Target, a short-chain dehydrogenase/reductase from a Porphyromonadaceae bacterium: MIVSQQNIKNEKNSIHNRNKFRFRKIINISSSIGLSVDIPLSSVYAMSKFALEGLSEGVYYELKSQNIDIHLVEPGGFRSSLGANAFMIQPGKNSVYGEINECLNTYLESKATDIHCPHTDMEDIVKTVYKLATGEIDSFRNLVGGDAKEILDLRSNNSIEEYLQRIGSRFIR

Starting design, a 72-residue minibinder: VTLKPDPDIIVNFNDDDDDDVPTAGAMRDGNRIMVLVKYKDGTFKVYFHESDEPVTIDLKYEDGEVVEVNIH

Predicted starting complex, target first:
């Protein structure tokens, strides 16, 4: 649990805020895969990031009632794919998923070397966190780097069946 | 100078099994410096400092976790 009722503190007479509670800001580092799944063999990672997106949206109203802001940062590109690798299904060479795993590895290798789809690094995440922390930006969702926005647009502008078919054409022969 | 974390900001980063994730990051915006430090509970703490000069950030570790953030 990223935030619980036991973790919210009441502070009277806060100099930063004249309400019942100190002004608080919660920033959750999610992934673009928490909004739109665009690679195979990542279901456990995708599930965790979708849950974080849903949790953050779900508690928004309660936190706002306590003058606490909650924000999401969704890194995309190579950084998001690298994080997915830590929790991805690792099929053996003789598994029924051998072919799709080869397509996935080829795809990830091509993205890692694609100068037109730059990866997200830690500096990009830190910069976005800084803007949220200082109030320069106030958006609930903050996509960072790579082709995250293009993939989200693809999912949002098409039926789920069309999206799955178009993404699937990258990995399914 | 020993910094204290900003008590108003919580940053969560739940990919703590990824050994390639740096334990700290920092940036400067004019005179304002922000330091992020990863902790074993899956959170980053945020530290702010003001300086118009170049700075050095030192992290003191105990038991593999940062216990002190110094800037000078």
């Amino acid at each position: 649990m990223i935030v619980s009722q036991q973790n919210i503190k009441n502070e009277k007479n806060s100099i930063h805020n004249r309400n019942k509670f100190r002004f608080r800001k919660i920033i959750n580092i999610s992934s673009s895969i928490g909004l739109s799944v665009d690679i195979p063999l990542s279901s456990v990672y995708a599930m965790s990031k979708f849950a974080l997106e849903g949790l953050s949206e779900g508690v928004y109203y309660e936190l706002k009632s306590q003058n606490i802001d909650i924000h999401l940062v969704e890194p995309g590109g190579f950084r998001s794919s690298l994080g997915a690798n830590a929790f991805m299904i690792q099929p053996g060479k003789n598994s029924v998923y051998g072919e799709i795993n080869e397509c996935l590895n080829t795809y990830l290798e091509s993205k890692a070397t694609d100068i037109h789809c730059p990866h997200t690094d830690m500096e990009d995440i830190v910069k976005t966190v800084y803007k949220l922390a200082t109030g320069e930006i106030d958006s609930f969702r903050n996509l960072v780097g790579g082709d995250a926005k293009e993939i989200l647009d693809l999912r949002s502008n098409n039926s789920i069946e069309e999206y799955l078919q178009r993404i699937g054409s990258r990995f399914i022969r | 100078v020993t910094l204290k974390p900003d008590p108003d900001i919580i940053v969560n980063f739940n990919d703590d099994d990824d050994d390639d994730v740096p334990t700290a990051g920092a940036m400067r915006d004019g005179n304002r410096i922000m330091v992020l430090v990863k902790y074993k509970d899956g959170t980053f703490k945020v530290y702010f400092h003001e300086s118009d000069e170049p700075v050095t950030i030192d992290l003191k570790y105990e038991d593999g976790e940062v216990v002190e953030v110094n800037i000078h």

The site has two parts. Binder residues 8 to 12 run alongside a target strand, making backbone hydrogen bonds with the target's K25, I27 and I29. Nearby, side chains from the binder's other strands rest on a largely nonpolar helical surface that includes the target's M122, V126, V129, Y130 and T134. Salt bridges join binder D8 to target R22 and binder D15 to target K49.

All structures and binding outcomes here are computed, and none comes from an experiment. Each round mutates the binder and compares the result with the parent, the best design so far.

Round 1 makes F13->K, which is predicted to leave binding about as it is. The loop phenylalanine lies against the target's I29, whereas lysine finds no lasting partner and the binder adopts a different pose. That shift makes the tie hard to interpret, and the parent stays.

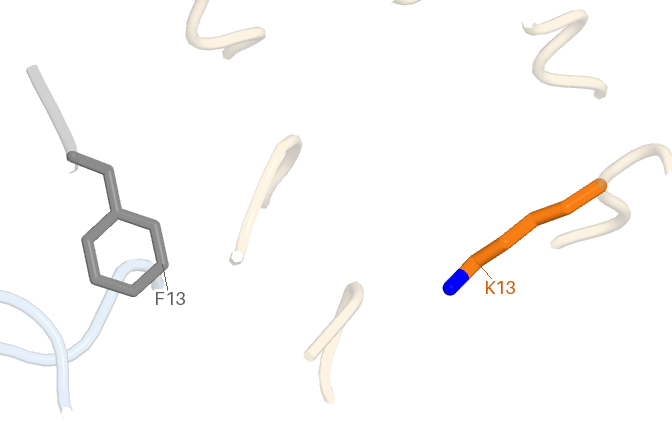
F13->K, with the old binder laid onto the new pose and no target residue near enough to draw; close-ups show the old side chain in gray, the new one in orange and target residues in blue. Only one of the repeated predictions is pictured each time, with dashes for its possible hydrogen bonds; the description keeps to bonds found in a majority of the models.

In round 2, the N12->W variant is predicted to be a much weaker binder than the parent. N12 makes backbone hydrogen bonds with the target's I27 and I29 and also bonds to its N28. The variant has no reliable pose, perhaps because a bulky indole cannot fit where the small amide sits beside the paired strands.

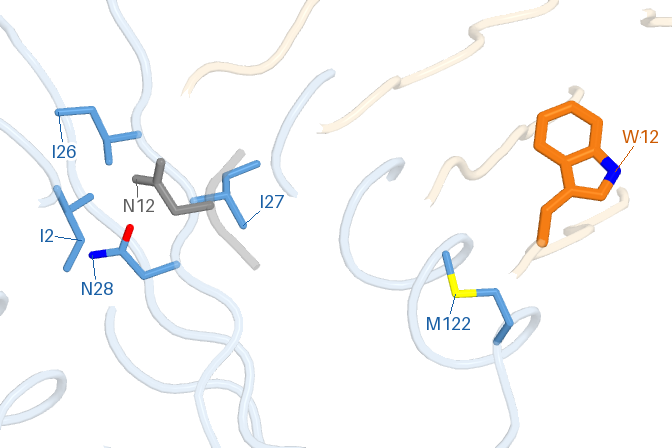
N12->W laid onto the parent's pose, with target I2, I26, I27, N28 and M122.

Following R32->F in round 3, the modelled complex shows severely impaired binding. R32, on the binder's third strand, leans on the target's Y130 and T134. A ring might seem a natural partner for tyrosine, but no convincing complex emerges. Arginine's flexibility, or its charged tip, may suit this spot better.

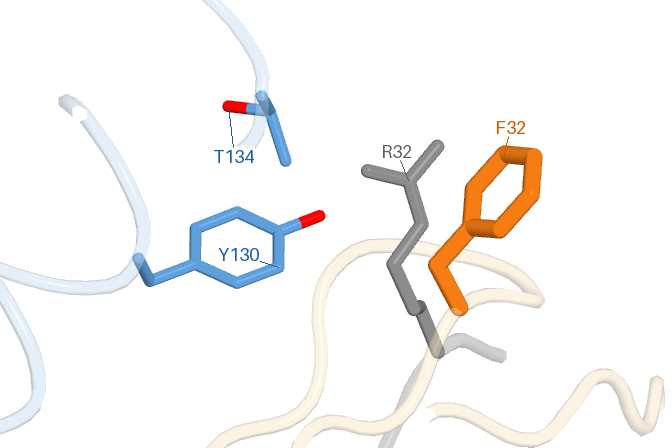
R32->F with target Y130 and T134.

For D29->L in round 4, the predicted outcome is a large loss of affinity. Binder D29, on the second strand, both touches the target's Y130 and hydrogen-bonds to it. Leucine is similar in size but cannot make that bond, and the pose becomes uncertain, suggesting that the polar contact matters.

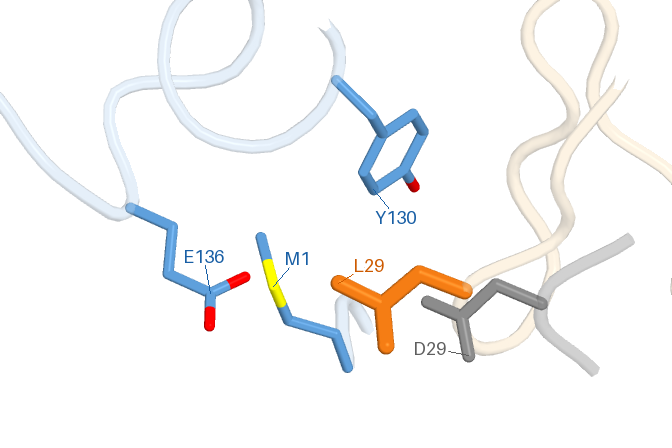
D29->L with target M1, Y130 and E136.

With D29->Q + L36->N in place in round 5, predicted binding is far weaker than the parent's. Glutamine lengthens and neutralizes the partner of target Y130, while asparagine puts a polar group where the third-strand leucine meets target V126 and V129. Either could explain the lack of a dependable pose.

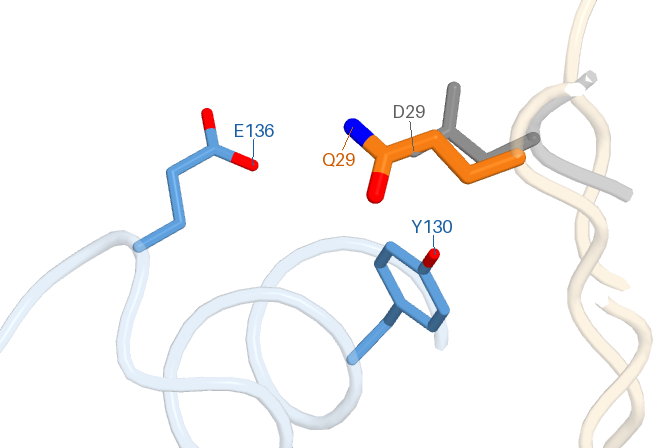
D29->Q laid onto the parent's pose, with target Y130 and E136.

Round 6 combines D29->K + F48->N, and the predicted effect is to weaken binding greatly. The charge at binder position 29 is reversed, and the fourth strand loses a ring that covers target Y130 and T134. The variant cannot be placed with confidence. Since both mutations disturb the surroundings of Y130, their effects cannot be separated.

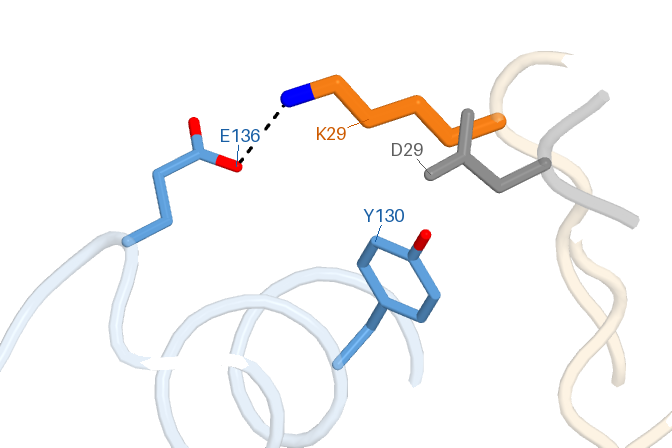
D29->K with target Y130 and E136.

In round 7, the I10->T + M27->F variant is a stronger predicted binder than the parent. Threonine keeps the backbone bonds to target K25 and I27 and, like isoleucine, is a branched residue well suited to strands. On the binder's second strand, methionine touches target V126, K127 and Y130, while phenylalanine touches only the latter two. Its flat ring may fit them better, but neither mutation can be credited alone. Both are carried into the new parent.

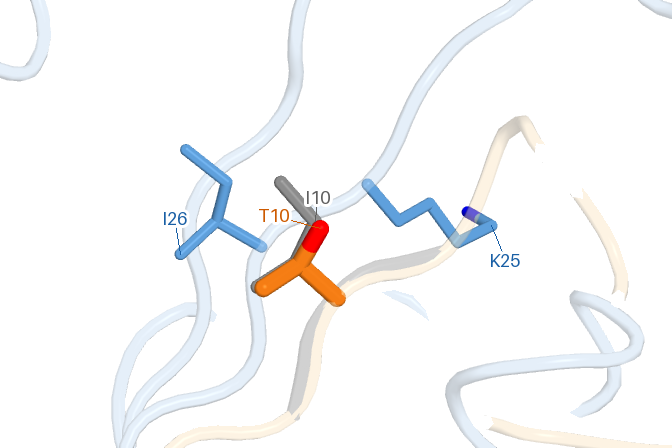
I10->T with target K25 and I26.

Following L36->T in round 8, computed binding is badly impaired, and no trustworthy pose remains. Threonine is shorter and more polar than leucine, so it probably covers the target's V126 and V129 poorly. Here position 36 is changed alone, which shows its sensitivity more clearly than round 5 does.

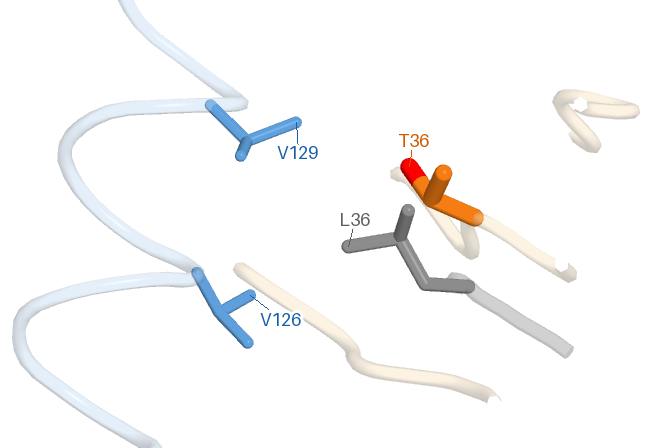
L36->T laid onto the parent's pose, with target V126 and V129.

Round 9 tests D29->R + L36->I, with a predicted loss of affinity. Arginine still touches target Y130 and gains a salt bridge to E136, but it gives up the hydrogen bond and brings its positive charge close to the target's K131. Isoleucine holds target V126 but loses V129. The new salt bridge apparently does not make up for the combined costs.

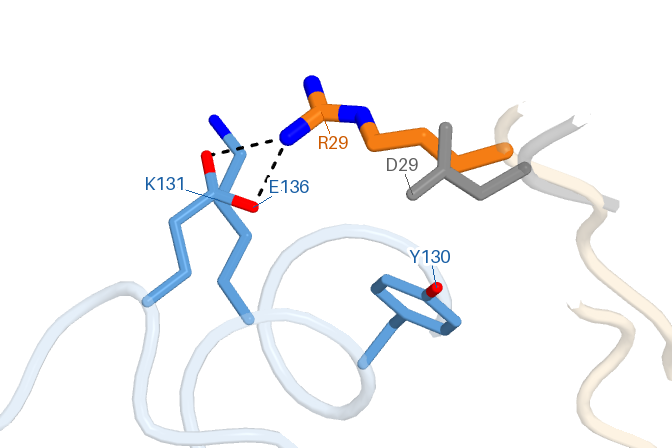
D29->R with target Y130, K131 and E136.

With P7->F in round 10, binding is expected to be far weaker than for the parent. This loop proline touches target R22 in the starting design but has no stable contact in the current parent, so contacts do not explain why the pose becomes unreliable. Its rigidity may help shape the approach to the binder's first strand.

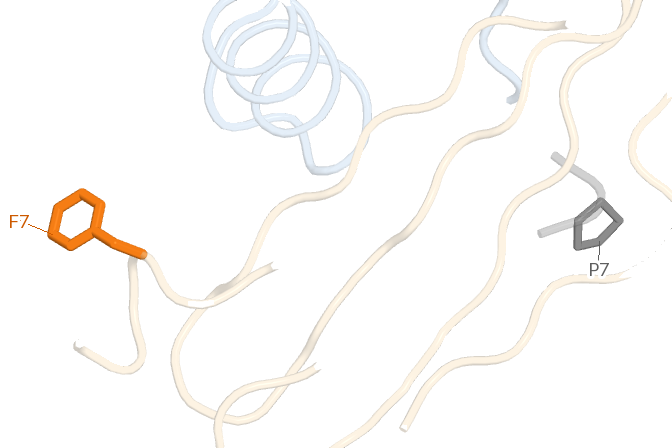
P7->F laid onto the parent's pose, with no target residue near enough to draw.

What F27->A does in round 11 is sharply weaken predicted binding. The binder's ring lies against target K127 and Y130, and trimming it to a methyl group leaves no well-defined complex. The position seems to need a side chain long enough to reach them.

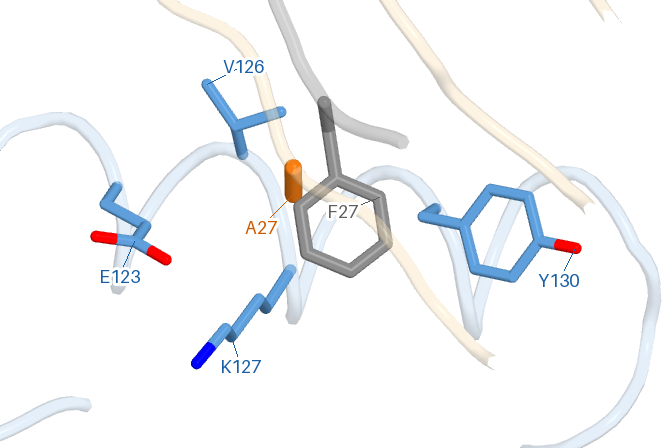
F27->A with target E123, V126, K127 and Y130.

The F13->W variant of round 12 is predicted to bind more strongly than the parent. Phenylalanine reaches only target I29, while tryptophan keeps that contact and adds target M122 and I125. The larger ring spans the strand and helical parts of the site, and probably buries more nonpolar surface. The tie with lysine in round 1 suggests that phenylalanine made little use of this space. W13 joins the parent.

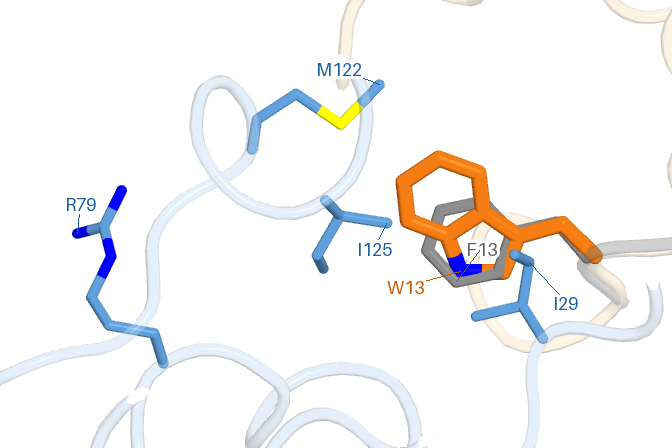
F13->W with target I29, R79, M122 and I125.

Following F27->W in round 13, the complex shows essentially unchanged predicted binding. Tryptophan keeps the contacts with target K127 and Y130 and extends to E123. Touching this charged residue brings no evident benefit, so the parent retains F27.

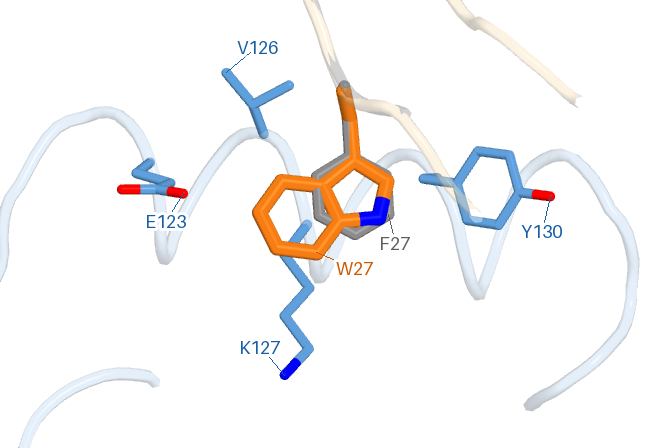
F27->W with target E123, V126, K127 and Y130.

For G25->L in round 14, the prediction is a gain of affinity. Glycine, on the binder's second strand, has no side chain and no steady contact. Leucine reaches target M122 and V126, plausibly filling a nonpolar gap. Elsewhere, binder I9 picks up target K25, and binder D29 is no longer close to the like charge of target E136, both of which may contribute. L25 is carried forward.

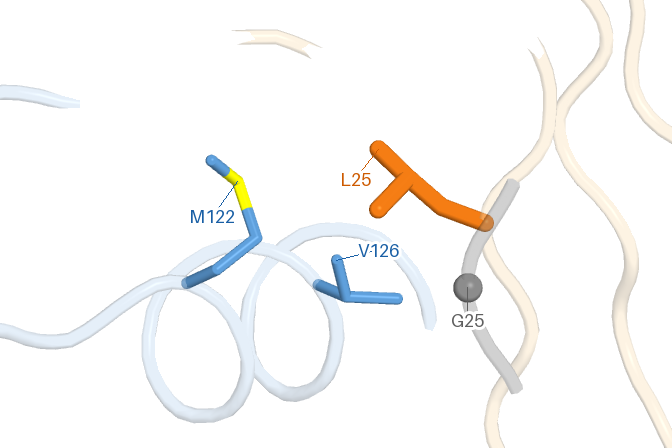
G25->L with target M122 and V126.

With M34->F in round 15, modelled binding is weaker than for the parent. The third-strand methionine touches target V129 and Y130, and phenylalanine adds V126 and A133. Binder R32 also gains a hydrogen bond to Y130 and binder L36 a contact with V126, although binder I9 loses target K25. These mostly added contacts do not explain the decline. A rigid ring may fit less comfortably than a flexible chain.

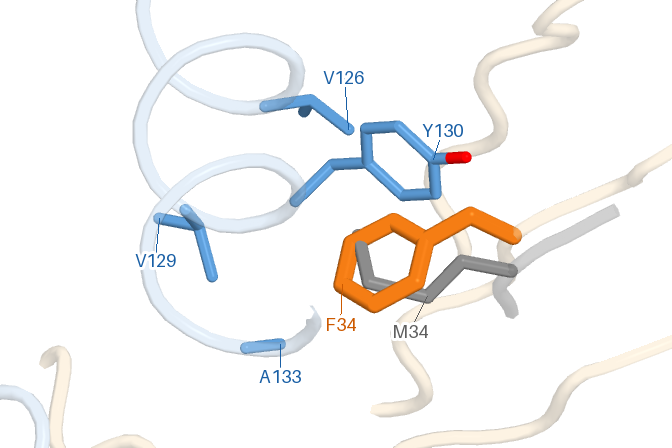
M34->F with target V126, V129, Y130 and A133.

In round 16, D17->Q + P22->V is predicted to weaken binding considerably. Both are binder loop residues: D17 rests on target A86, and P22 only grazes target M122. Such light contacts hardly account for the loss of a credible pose. Removing proline might loosen the loop, but the pair leaves the cause open.

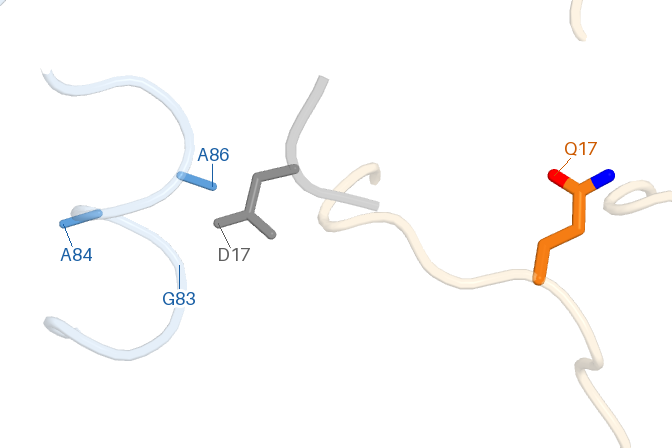
D17->Q laid onto the parent's pose, with target G83, A84 and A86.

The D17->G + F27->E variant of round 17 is about level with the parent in predicted binding. Glycine gives up target A86, while glutamate still lies against target K127 and Y130. Unless the two mutations offset each other, the A86 contact is dispensable and binder position 27 needs reach more than it needs a ring. The parent is unchanged.

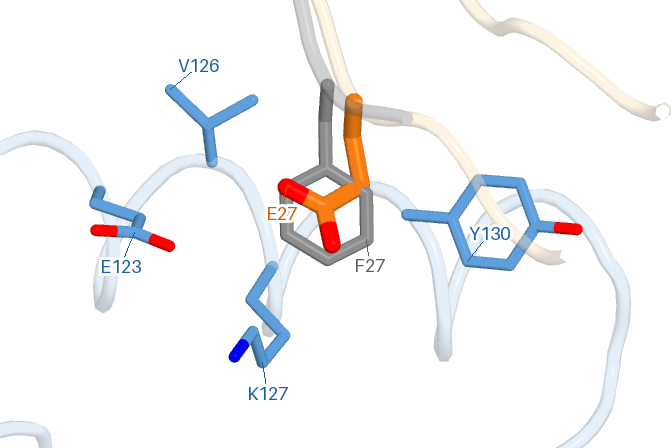
F27->E with target E123, V126, K127 and Y130.

Following D29->P + M34->I in round 18, the computed complex shows greatly impaired binding. Proline touches target Y130 without the hydrogen bond, and its missing backbone NH may also disturb the strand. Isoleucine keeps Y130 but loses target V129. Binder F27 gains target E123 and V126, while binder I9 loses target K25. Either mutation, or both, could be responsible.

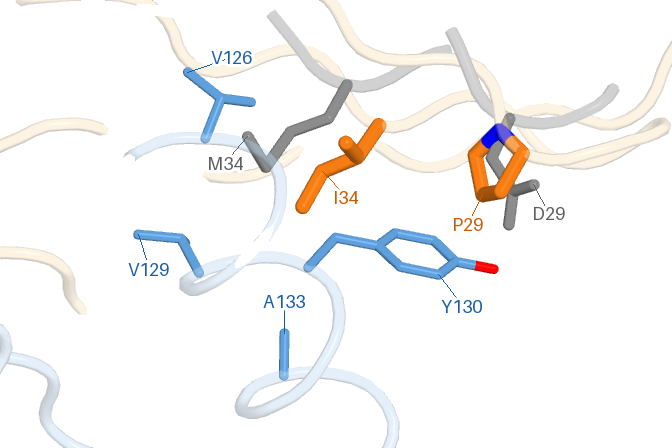
M34->I and D29->P with target V126, V129, Y130 and A133.

The best design overall is the parent from round 14, carrying I10->T + F13->W + G25->L + M27->F. It is predicted to bind far better than the starting design, with a confidently modelled interface.

Its sequence: VTLKPDPDITVNWNDDDDDDVPTALAFRDGNRIMVLVKYKDGTFKVYFHESDEPVTIDLKYEDGEVVEVNIH

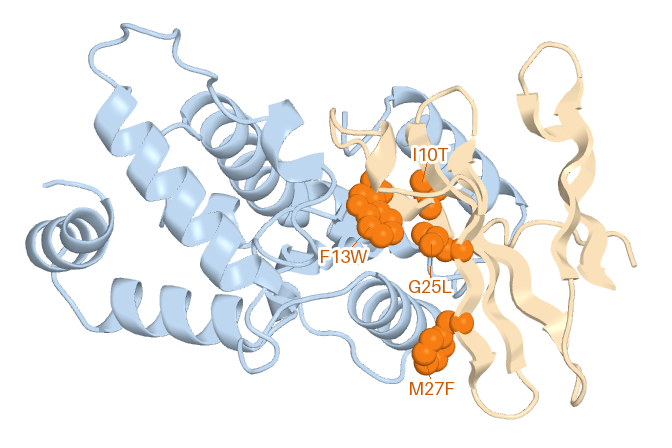
The whole final complex, with the target in pale blue, the binder in pale orange and the side chains that differ from the start as orange spheres.

Against this target, the predictions favor a binder that pairs with the strand from K25 to I29 and covers the neighboring helical surface. In the binder's pairing strand, position 10 accommodates isoleucine or threonine, and position 12 prefers asparagine to bulky tryptophan. The clearest gains come from nonpolar side chains reaching into unused space: tryptophan at binder position 13 against target I29, M122 and I125, and leucine at 25 against target M122 and V126.

Around the target's V129 and Y130, the predictions favor keeping the binder's hydrogen-bonding D29, flexible R32 and M34, and nonpolar L36. F48 is also worth retaining, though it is never changed alone. Binder position 27 needs enough length to meet target K127 and Y130, and phenylalanine, tryptophan and apparently glutamate all serve. The changes to avoid are replacing D29, shrinking position 27 to alanine, putting a short polar residue at 36, placing phenylalanine at 32 or 34, and removing P7 or possibly P22. Extra contacts alone do not guarantee stronger predicted binding.